# Mutating an antibody Fv against a putative iron-only hydrogenase system regulator

The target is a bacterial putative iron-only hydrogenase system regulator: MNNRIGVVGIVIEDSQQVDKINDILHVHAGVIAGRMGIPHPNGRDVNVISIVVDGTTDDIGSLTGKLGVLNGVSVKSALSKKTY

The starting binder, numbered sequentially along its heavy (H:) and light (L:) chains, is: VH: EVQLVESGGGLVQPGGSLRLSCVASGFTFSSYSMNWVRQAPGKGLEWLSYIKDDGSIIYYADSVKGRFTISRDNAKNSMYLQMNSLRAEDTAVYYCVRRGYVKNGSRPIRTLDSWGQGTLVTVSS VL: DIVMTQSPLSLPVTPGEPASISCRSSQSLLFIDHNFLDWYLQKPGQSPQLLIYLASNRASGVPDRFSGSGSGTDFTLKISRVEAEDVGVYYCMQDLKPRTFGQGTRLEIK

Here is the predicted structure of the unmutated complex.
């Protein structure tokens, strides 16, 4: 198995998605090495989450795919080129 | 100076309808999401509805969902609350509330920062 | 909707003495290291004003005798020394899913 290390950025404009986001993050806790949230960056009515991931491309893709289908939620990842 | 002026309150019979208006001034209305909050006589605050600055996201409290409709017209600096199927328990002062942010000197955070004076709605036979 | 429960609902206090108000939510307000819980004060004849945001941060201009604490479902607002200007109704509000106010705590000078 080849793991990649990276960052997943999550921008939340629809606060009704919070329960679903929490559930998805809980299910994928095994690939999440750390996380940070910034509510209302620069006073904007959004929440931004950054998570550090360590997992296979499939596992990380499953996480980002589930988040990305949520209305009012934007997701992007940046993964290491090197596998571990 | 931020100003929010509600109008359209009055006496209405149960089952009736009213349309509340809120006219905003002193800030760029189209850059702020807005809320309706009510307070029944002698009671606490109840949040009712939210509308995003561009109108693309709308929320309602369960107590009014399906009966009340929030809207905004950014060209007129105005927000509205259409209230249908009114009940005695809808009797309250209705506030127009801006979701603004904390000022300089702390990290900016969105909050209910500016409130109008309210307009009274009385639902009675 | 998330239910917010305050206690006490009525709080008579002697000037100069401390006061404490409890707020409990029906589900956790903790989301990615932040508790989405604000405190407001509605003084007599006035609109509500923000006191505390994200559970423990004082809003600009709020005296340091006000402090907020707690996490998850249990939160507390404390006033170290009550002054006459502190009279009014205190509300907690969850700001996680959209928002819900508690019932309010009426603080009165006795």
């Amino acid at each position: 198995m080849n793991n990649r290390i990276g960052v997943v950025g999550i921008v939340i404009e629809d606060s009704q998605q919070v329960d679903k986001i929490n559930d998805i993050l809980h299910v994928h806790a095994g690939v999440i090495a750390g996380r940070m949230g910034i509510p209302h960056p620069n006073g904007r009515d959004v929440n931004v989450i950054s998570i550090v991931v360590d997992g296979t491309t499939d596992d990380i893709g499953s996480l980002t795919g589930k988040l990305g289908v949520l209305n009012g939620v934007s997701v992007k990842s940046a993964l290491s080129k090197k596998t571990y | 100076e931020v100003q929010l002026v509600e109008s359209g309150g009055g006496l209405v019979q149960p089952g009736g309808s009213l349309r509340l208006s809120c006219v905003a001034s002193g800030f760029t209305f189209s850059s702020y999401s807005m809320n309706w909050v009510r307070q029944a006589p002698g009671k606490g605050l109840e949040w009712l509805s939210y509308i995003k600055d561009d109108g693309s996201i709308i929320y309602y409290a369960d107590s009014v969902k399906g009966r009340f409709t929030i809207s905004r017209d950014n060209a007129k600096n105005s927000m509205y609350l259409q209230m249908n199927s009114l009940r005695a328990e809808d009797t309250a002062v209705y506030y127009c509330v801006r979701r603004g942010y904390v000022k300089n000197g702390s990290r900016p955070i969105r909050t209910l920062d500016s409130w109008g004076q309210g307009t009274l709605v009385t639902v009675s036979s | 909707d998330i239910v917010m429960t305050q206690s006490p609902l009525s709080l008579p206090v002697t000037p100069g003495e401390p006061a404490s108000i409890s707020c409990r939510s029906s589900q956790s307000l903790l989301f990615i290291d932040h508790n989405f819980l604000d405190w407001y004060l509605q003084k007599p004849g006035q609109s509500p004003q923000l006191l505390i945001y994200l559970a423990s941060n004082r809003a600009s201009g709020v005296p340091d005798r006000f402090s907020g604490s707690g996490s998850g479902t249990d939160f507390t607002l404390k006033i170290s020394r009550v002054e006459a200007e502190d009279v009014g109704v205190y509300y907690c509000m969850q700001d996680l899913k959209p928002r819900t106010f508690g019932q309010g705590t009426r603080l009165e000078i006795k």

All structures and binding outcomes here are computed, and none has been measured.

## L:phenylalanine 31 to tyrosine, L:isoleucine 32 to methionine

After these mutations, is the binder predicted to bind more or less avidly?

Far less avidly, it seems. Originally, L:Phe31 rests against target Ile12, Val18, Ile21, Asn22 and Ile49, while L:Ile32 meets Arg35 through Gly37 and Ile49. The variant cannot be placed reliably. This largely hydrophobic patch may disfavor a hydroxyl, though methionine could also be responsible.

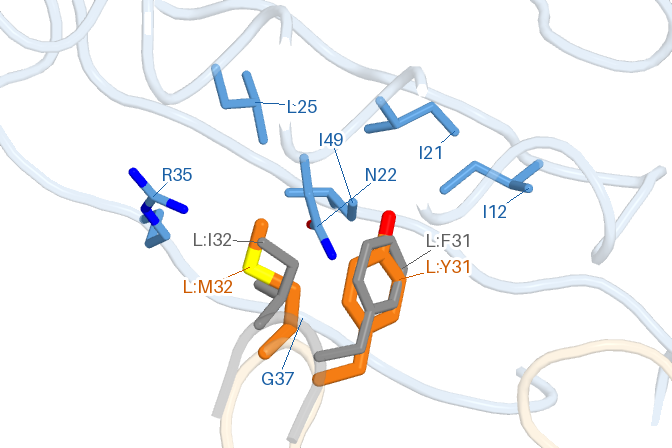
L:Phe31 to tyrosine and L:Ile32 to methionine (old gray, new orange) near target Ile12, Ile21 and Ile49 (blue). These views use one predicted model apiece and draw its polar contacts as dashes; some don't hold up in repeat predictions, and the text doesn't count them.

## H:tyrosine 59 to leucine, H:proline 108 to histidine

Does this pair tend to improve or spoil binding?

It tends to spoil predicted binding. H:Tyr59 hydrogen-bonds to target Asp14 and Ser15, and H:Pro108 lies against Asn42 and Gly43. Leucine cannot make those bonds and histidine lacks proline's rigidity, but without a dependable structure the cause stays open.

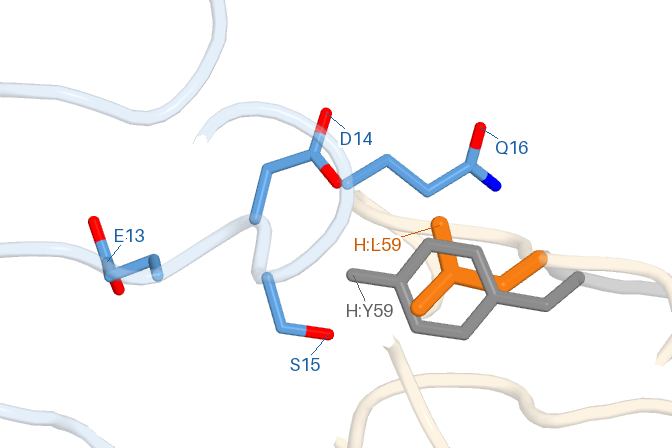
H:Tyr59 to leucine beside target Asp14, Ser15 and Gln16.

## H:tyrosine 59 to threonine, H:isoleucine 109 to tryptophan

What is the expected outcome of this variant?

Probably unchanged binding, so the starting design remains the parent sequence. H:Thr59 still touches target Gln16 but loses tyrosine's hydrogen bonds. H:Trp109 presses against target Pro39 and His40, which isoleucine only grazes, so gain and loss may cancel.

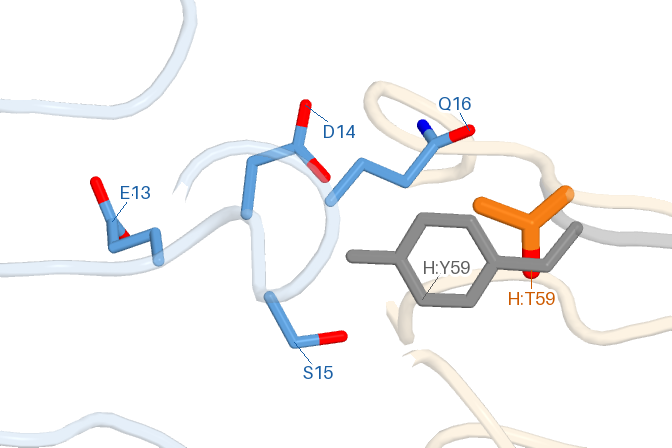
H:Tyr59 to threonine beside target Asp14, Ser15 and Gln16.

## L:histidine 34 to phenylalanine, L:alanine 59 to valine

Is modelled binding tighter or weaker after these mutations?

Tighter, it seems, and both enter the parent sequence. L:His34 hydrogen-bonds to the backbone of target Gly37 and touches Pro39; phenylalanine gives up the bond and lies against both. This strand may prefer a nonpolar ring, although L:Val59, without lasting target contact, could contribute.

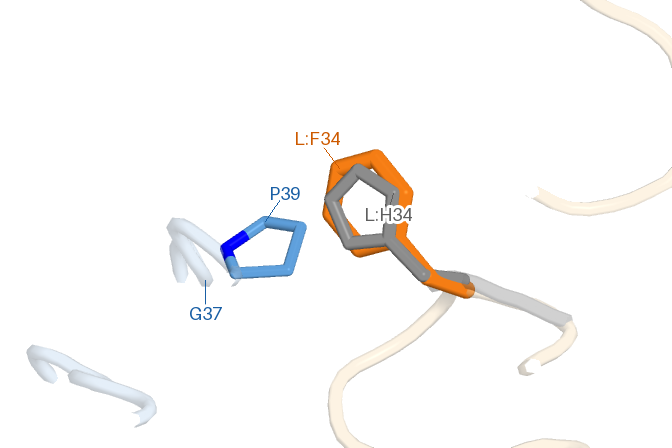
L:His34 to phenylalanine beside target Gly37 and Pro39.

## L:phenylalanine 31 to tyrosine, L:phenylalanine 34 to alanine

Would these mutations help or harm binding?

They are predicted to harm it greatly, and no reliable complex emerges. Alanine removes the ring covering target Gly37 and Pro39, while tyrosine adds polarity to the ring facing Ile12, Val18 and Ile21. Either could be costly.

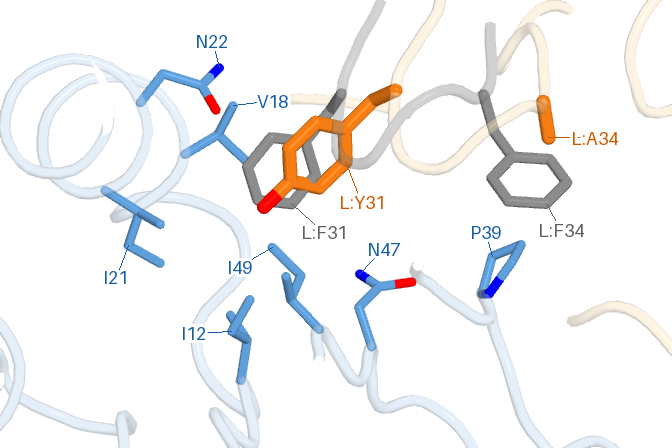
L:Phe31 to tyrosine and L:Phe34 to alanine near target Ile12, Val18 and Pro39.

## L:phenylalanine 36 to tyrosine, L:lysine 97 to arginine

What outcome is expected from this pair?

Probably diminished binding. L:Tyr36 keeps phenylalanine's contacts and adds a hydrogen bond to target Asn47; L:Arg97 keeps the Asp19 salt bridge and reaches Val18. However, L:Ile32 loses target Asn47 and L:Phe34 loses Gly37. That disturbance may outweigh the gains, including new contacts by H:Arg110.

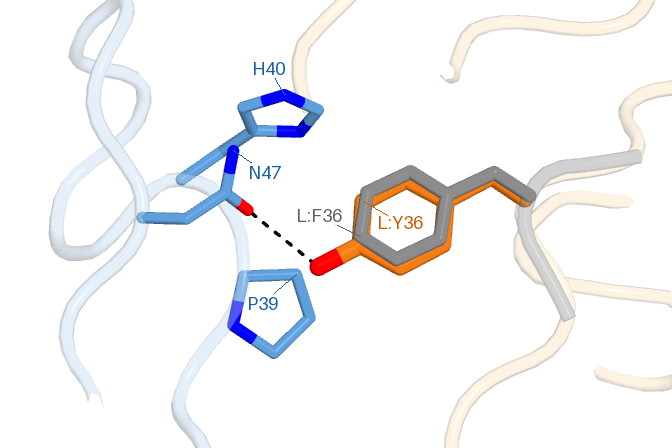
L:Phe36 to tyrosine beside target Pro39, His40 and Asn47.

## H:lysine 52 to histidine, L:leucine 96 to phenylalanine

Is this variant predicted to bind more or less avidly?

Much less avidly, it seems, and its placement is uncertain. Histidine, shorter and mostly neutral, probably forfeits lysine's salt bridge to target Glu13. Phenylalanine may be too bulky where leucine meets target Val18.

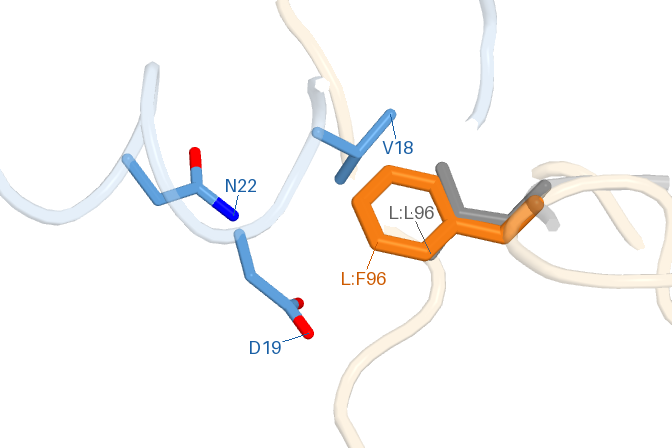
L:Leu96 to phenylalanine, overlaid on the parent's pose, near target Val18, Asp19 and Asn22.

## H:tyrosine 32 to phenylalanine, H:lysine 52 to arginine

Do these mutations tend to improve or spoil binding?

They tend to improve computed binding, and both join the parent sequence. H:Arg52 preserves the salt bridge to target Glu13, and neither ring at H:32 steadily touches the target. The contacts do not explain the gain.

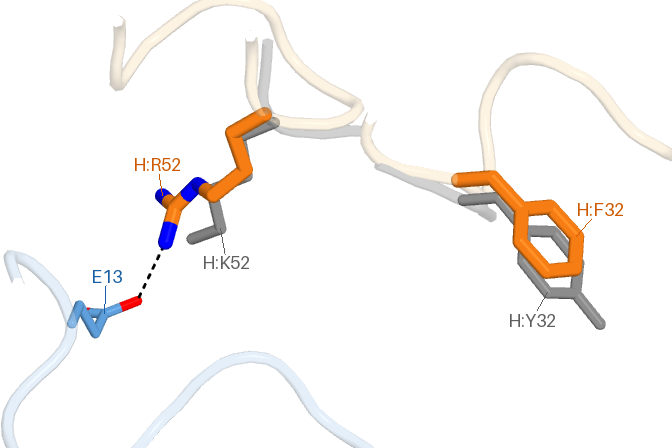
H:Lys52 to arginine and H:Tyr32 to phenylalanine with target Glu13.

## H:glycine 55 to serine, L:aspartate 33 to glycine

What is the expected effect on binding?

Probably an improvement, and both mutations are carried forward. L:Gly33 gives up aspartate's salt bridge to target Arg35, H:55 stays off the interface, and L:Lys97 gains contact with target Val18. Glycine may let its loop settle more comfortably, or serine may help indirectly.

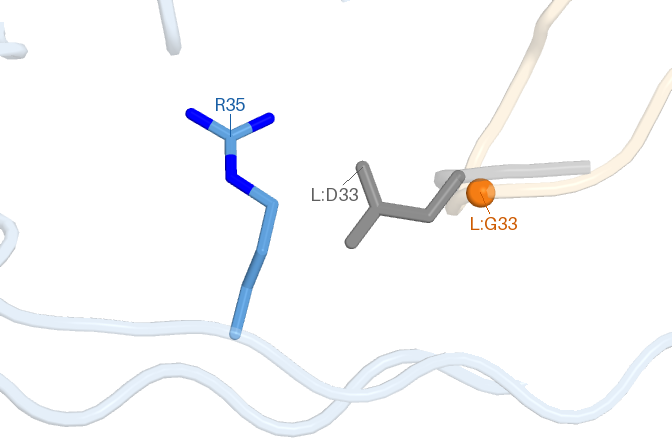
L:Asp33 to glycine beside target Arg35.

## H:serine 106 to glutamate, L:proline 98 to glycine

After these mutations, is predicted binding stronger or weaker?

Far weaker, it seems. H:106 makes no lasting contact either way, and L:Gly98 skims target Ser15 and Gln16 where proline skims Ser15. Contacts shift elsewhere, with L:Phe36 losing target His40 and L:Lys97 losing Val18. Proline may brace the CDR-L3 loop.

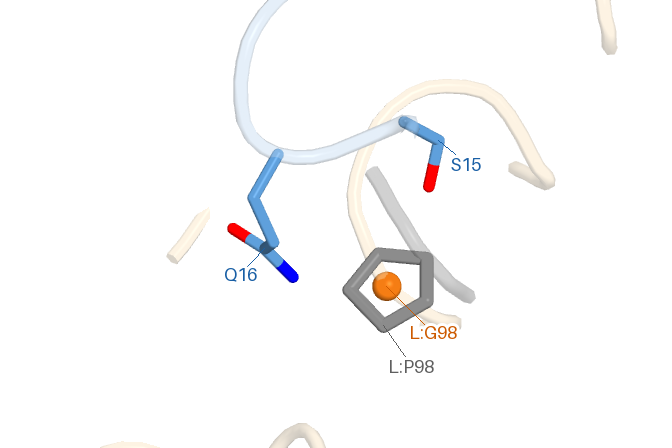
L:Pro98 to glycine near target Ser15 and Gln16.

## H:threonine 111 to valine, L:proline 98 to glycine

Is this pairing likely to help or hurt?

It hurts modelled binding badly. Neither residue at H:111 engages the target, L:Gly98 again only brushes it, and L:Phe36 again loses target His40. Two large losses sharing this glycine suggest that proline's rigidity matters, though neither isolates it.

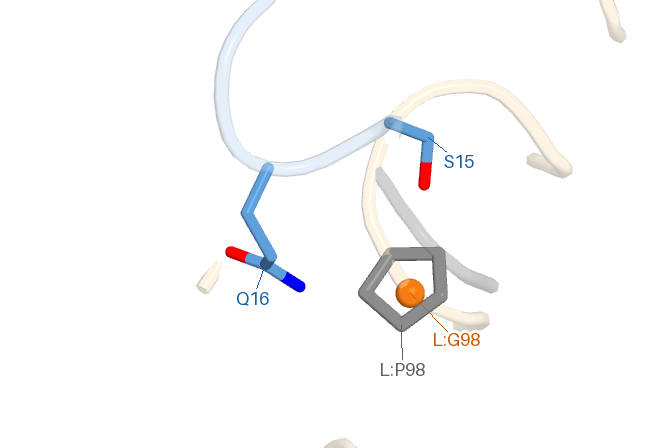
L:Pro98 to glycine with target Ser15 and Gln16.

## L:phenylalanine 31 to valine, L:leucine 96 to valine

What should be expected from two valines?

Probably greatly diminished binding, with no trustworthy structure. Both original side chains touch target Val18, and L:Phe31 also reaches Ile12, Ile21 and Asn22. Valine is hydrophobic but perhaps too short to cover this surface.

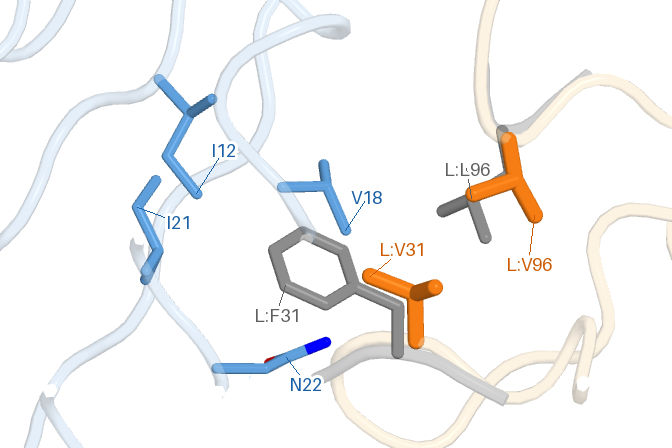
L:Phe31 and L:Leu96 to valine near target Ile12, Val18 and Ile21.

## H:serine 33 to aspartate, L:isoleucine 32 to leucine

Does this variant bind more or less avidly?

Far less avidly, by prediction, and its position is unresolved. H:Ser33 grazes target Asp45, so aspartate there could bring charge repulsion. Leucine's different branching might also upset the fit of L:Ile32 against target Gly37, Pro39, Asn47 and Ile49.

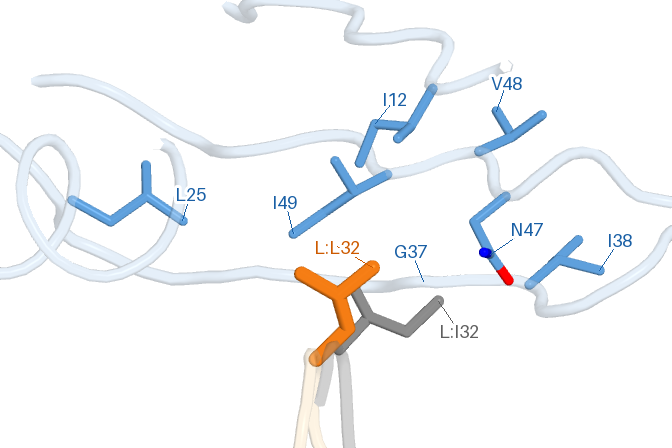
L:Ile32 to leucine near target Gly37, Asn47 and Ile49.

## H:tyrosine 101 to serine, H:arginine 110 to asparagine

Would this pair improve or spoil predicted binding?

It seems to do neither, and the parent sequence stands. H:Arg110 engages target His40 and Gly43; H:Asn110 hydrogen-bonds to both and also touches Arg44 and Asp45. H:Ser101 newly meets target Gly43, while L:Phe36 loses His40. The exchange appears roughly even.

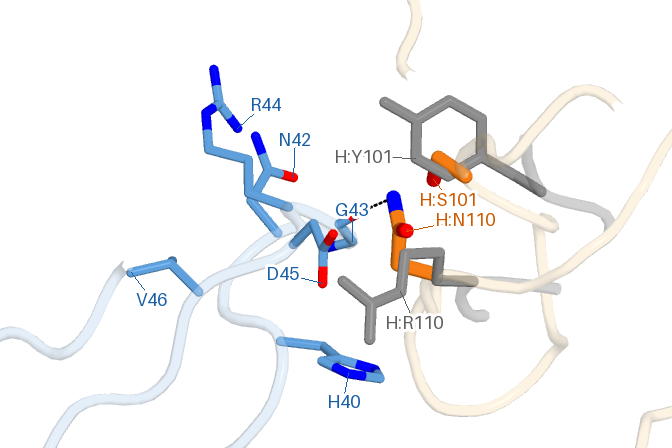
H:Arg110 to asparagine and H:Tyr101 to serine near target His40, Gly43 and Asp45.

## H:tyrosine 50 to asparagine, L:phenylalanine 36 to tryptophan

What binding outcome is expected here?

Probably a steep decline. H:Asn50 loses tyrosine's hydrogen bond to target Asp45. L:Trp36 retains target Pro39 and His40 but loses Asn47, and L:Phe31 slips from Ile21. Both asparagine's short reach and tryptophan's bulk may contribute.

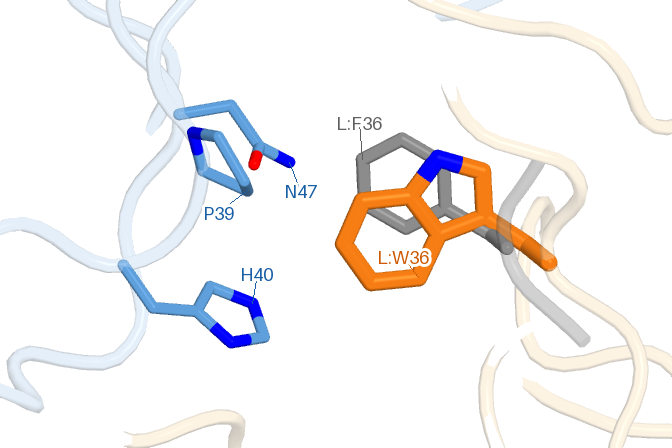
L:Phe36 to tryptophan beside target Pro39, His40 and Asn47.

## H:arginine 110 to glutamine, L:leucine 96 to alanine

Is computed binding tighter or looser after these mutations?

Much looser, it seems. H:Gln110 contacts the target much as the tolerated asparagine does, which casts suspicion on L:Ala96. Alanine scarcely reaches target Val18, leucine's partner, and L:Lys97 loses that contact too.

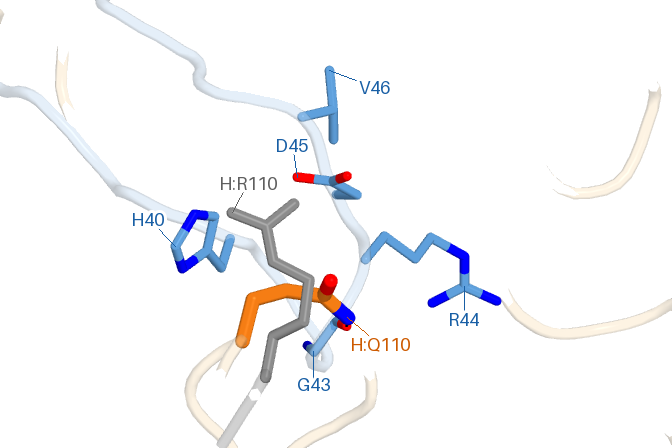
H:Arg110 to glutamine near target His40, Gly43 and Asp45.

## H:isoleucine 57 to histidine, L:phenylalanine 31 to tyrosine

Does this combination tend to strengthen or weaken binding?

It weakens predicted binding sharply, leaving no credible complex. H:Ile57 normally leans on target Glu13, so its replacement may matter. Yet every variant carrying L:Tyr31 fares very poorly, suggesting that the patch around target Ile12 and Ile21 resists a hydroxyl.

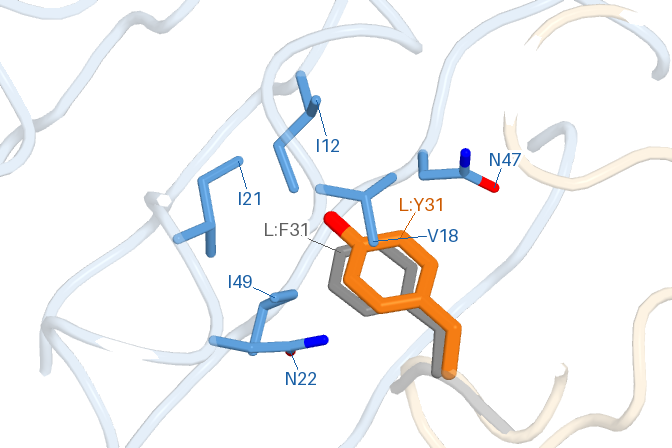
L:Phe31 to tyrosine near target Ile12, Val18 and Ile21.

## H:tyrosine 50 to methionine, L:aspartate 95 to proline

What is the expected result of this pair?

Probably much poorer binding. Methionine loses the hydrogen bond to target Asp45, and proline loses aspartate's faint contact with His40. L:Leu96 gains a backbone hydrogen bond to target Ser15 while H:Tyr59 loses its bonds there. The missing hydroxyl or a reshaped loop could be responsible.

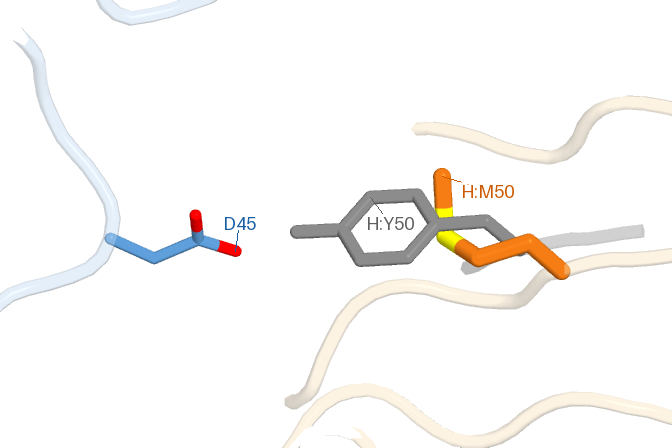
H:Tyr50 to methionine beside target Asp45.

## The resulting design and what the target wants

The best design, predicted to bind far better than the start, is: VH: EVQLVESGGGLVQPGGSLRLSCVASGFTFSSFSMNWVRQAPGKGLEWLSYIRDDSSIIYYADSVKGRFTISRDNAKNSMYLQMNSLRAEDTAVYYCVRRGYVKNGSRPIRTLDSWGQGTLVTVSS VL: DIVMTQSPLSLPVTPGEPASISCRSSQSLLFIGFNFLDWYLQKPGQSPQLLIYLASNRVSGVPDRFSGSGSGTDFTLKISRVEAEDVGVYYCMQDLKPRTFGQGTRLEIK

Its new residues are H:Phe32, H:Arg52, H:Ser55, L:Gly33, L:Phe34 and L:Val59.

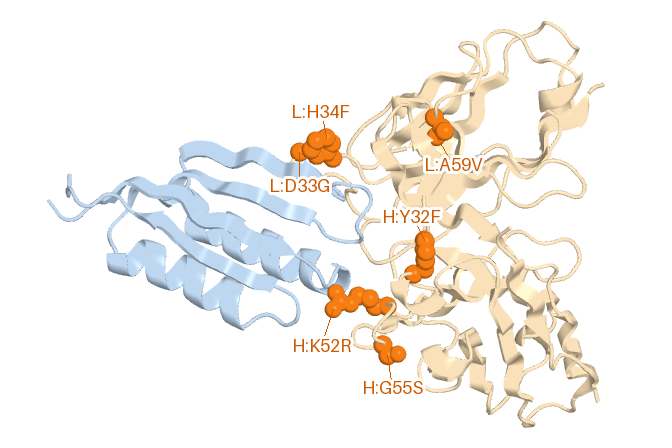
The final complex, with the target pale blue, the binder pale orange and mutated side chains as orange spheres.

Because the mutations come in pairs, individual preferences are inferences. On the light chain, the predictions favor closely fitted nonpolar side chains: L:Phe31 and L:Leu96 on the target helix around Val18, and L:Ile32, L:Phe34 and L:Phe36 on the strands bearing Gly37, Pro39 and Asn47.

Around this core, they favor positive charges or hydrogen-bond donors facing the target's acidic residues: H:Arg52 for Glu13, H:Tyr59 for Asp14, L:Lys97 and L:Gln27 for Asp19, and H:Tyr50 and H:Arg99 for Asp45. H:110 appears to accept either arginine or asparagine.

They disfavor a hydroxyl at L:31, resizing the core's nonpolar side chains, replacing H:Tyr50 or L:Pro98, and placing negative charge near target Asp45. Preserving the hydrophobic fit appears to matter more than adding a hydrogen bond.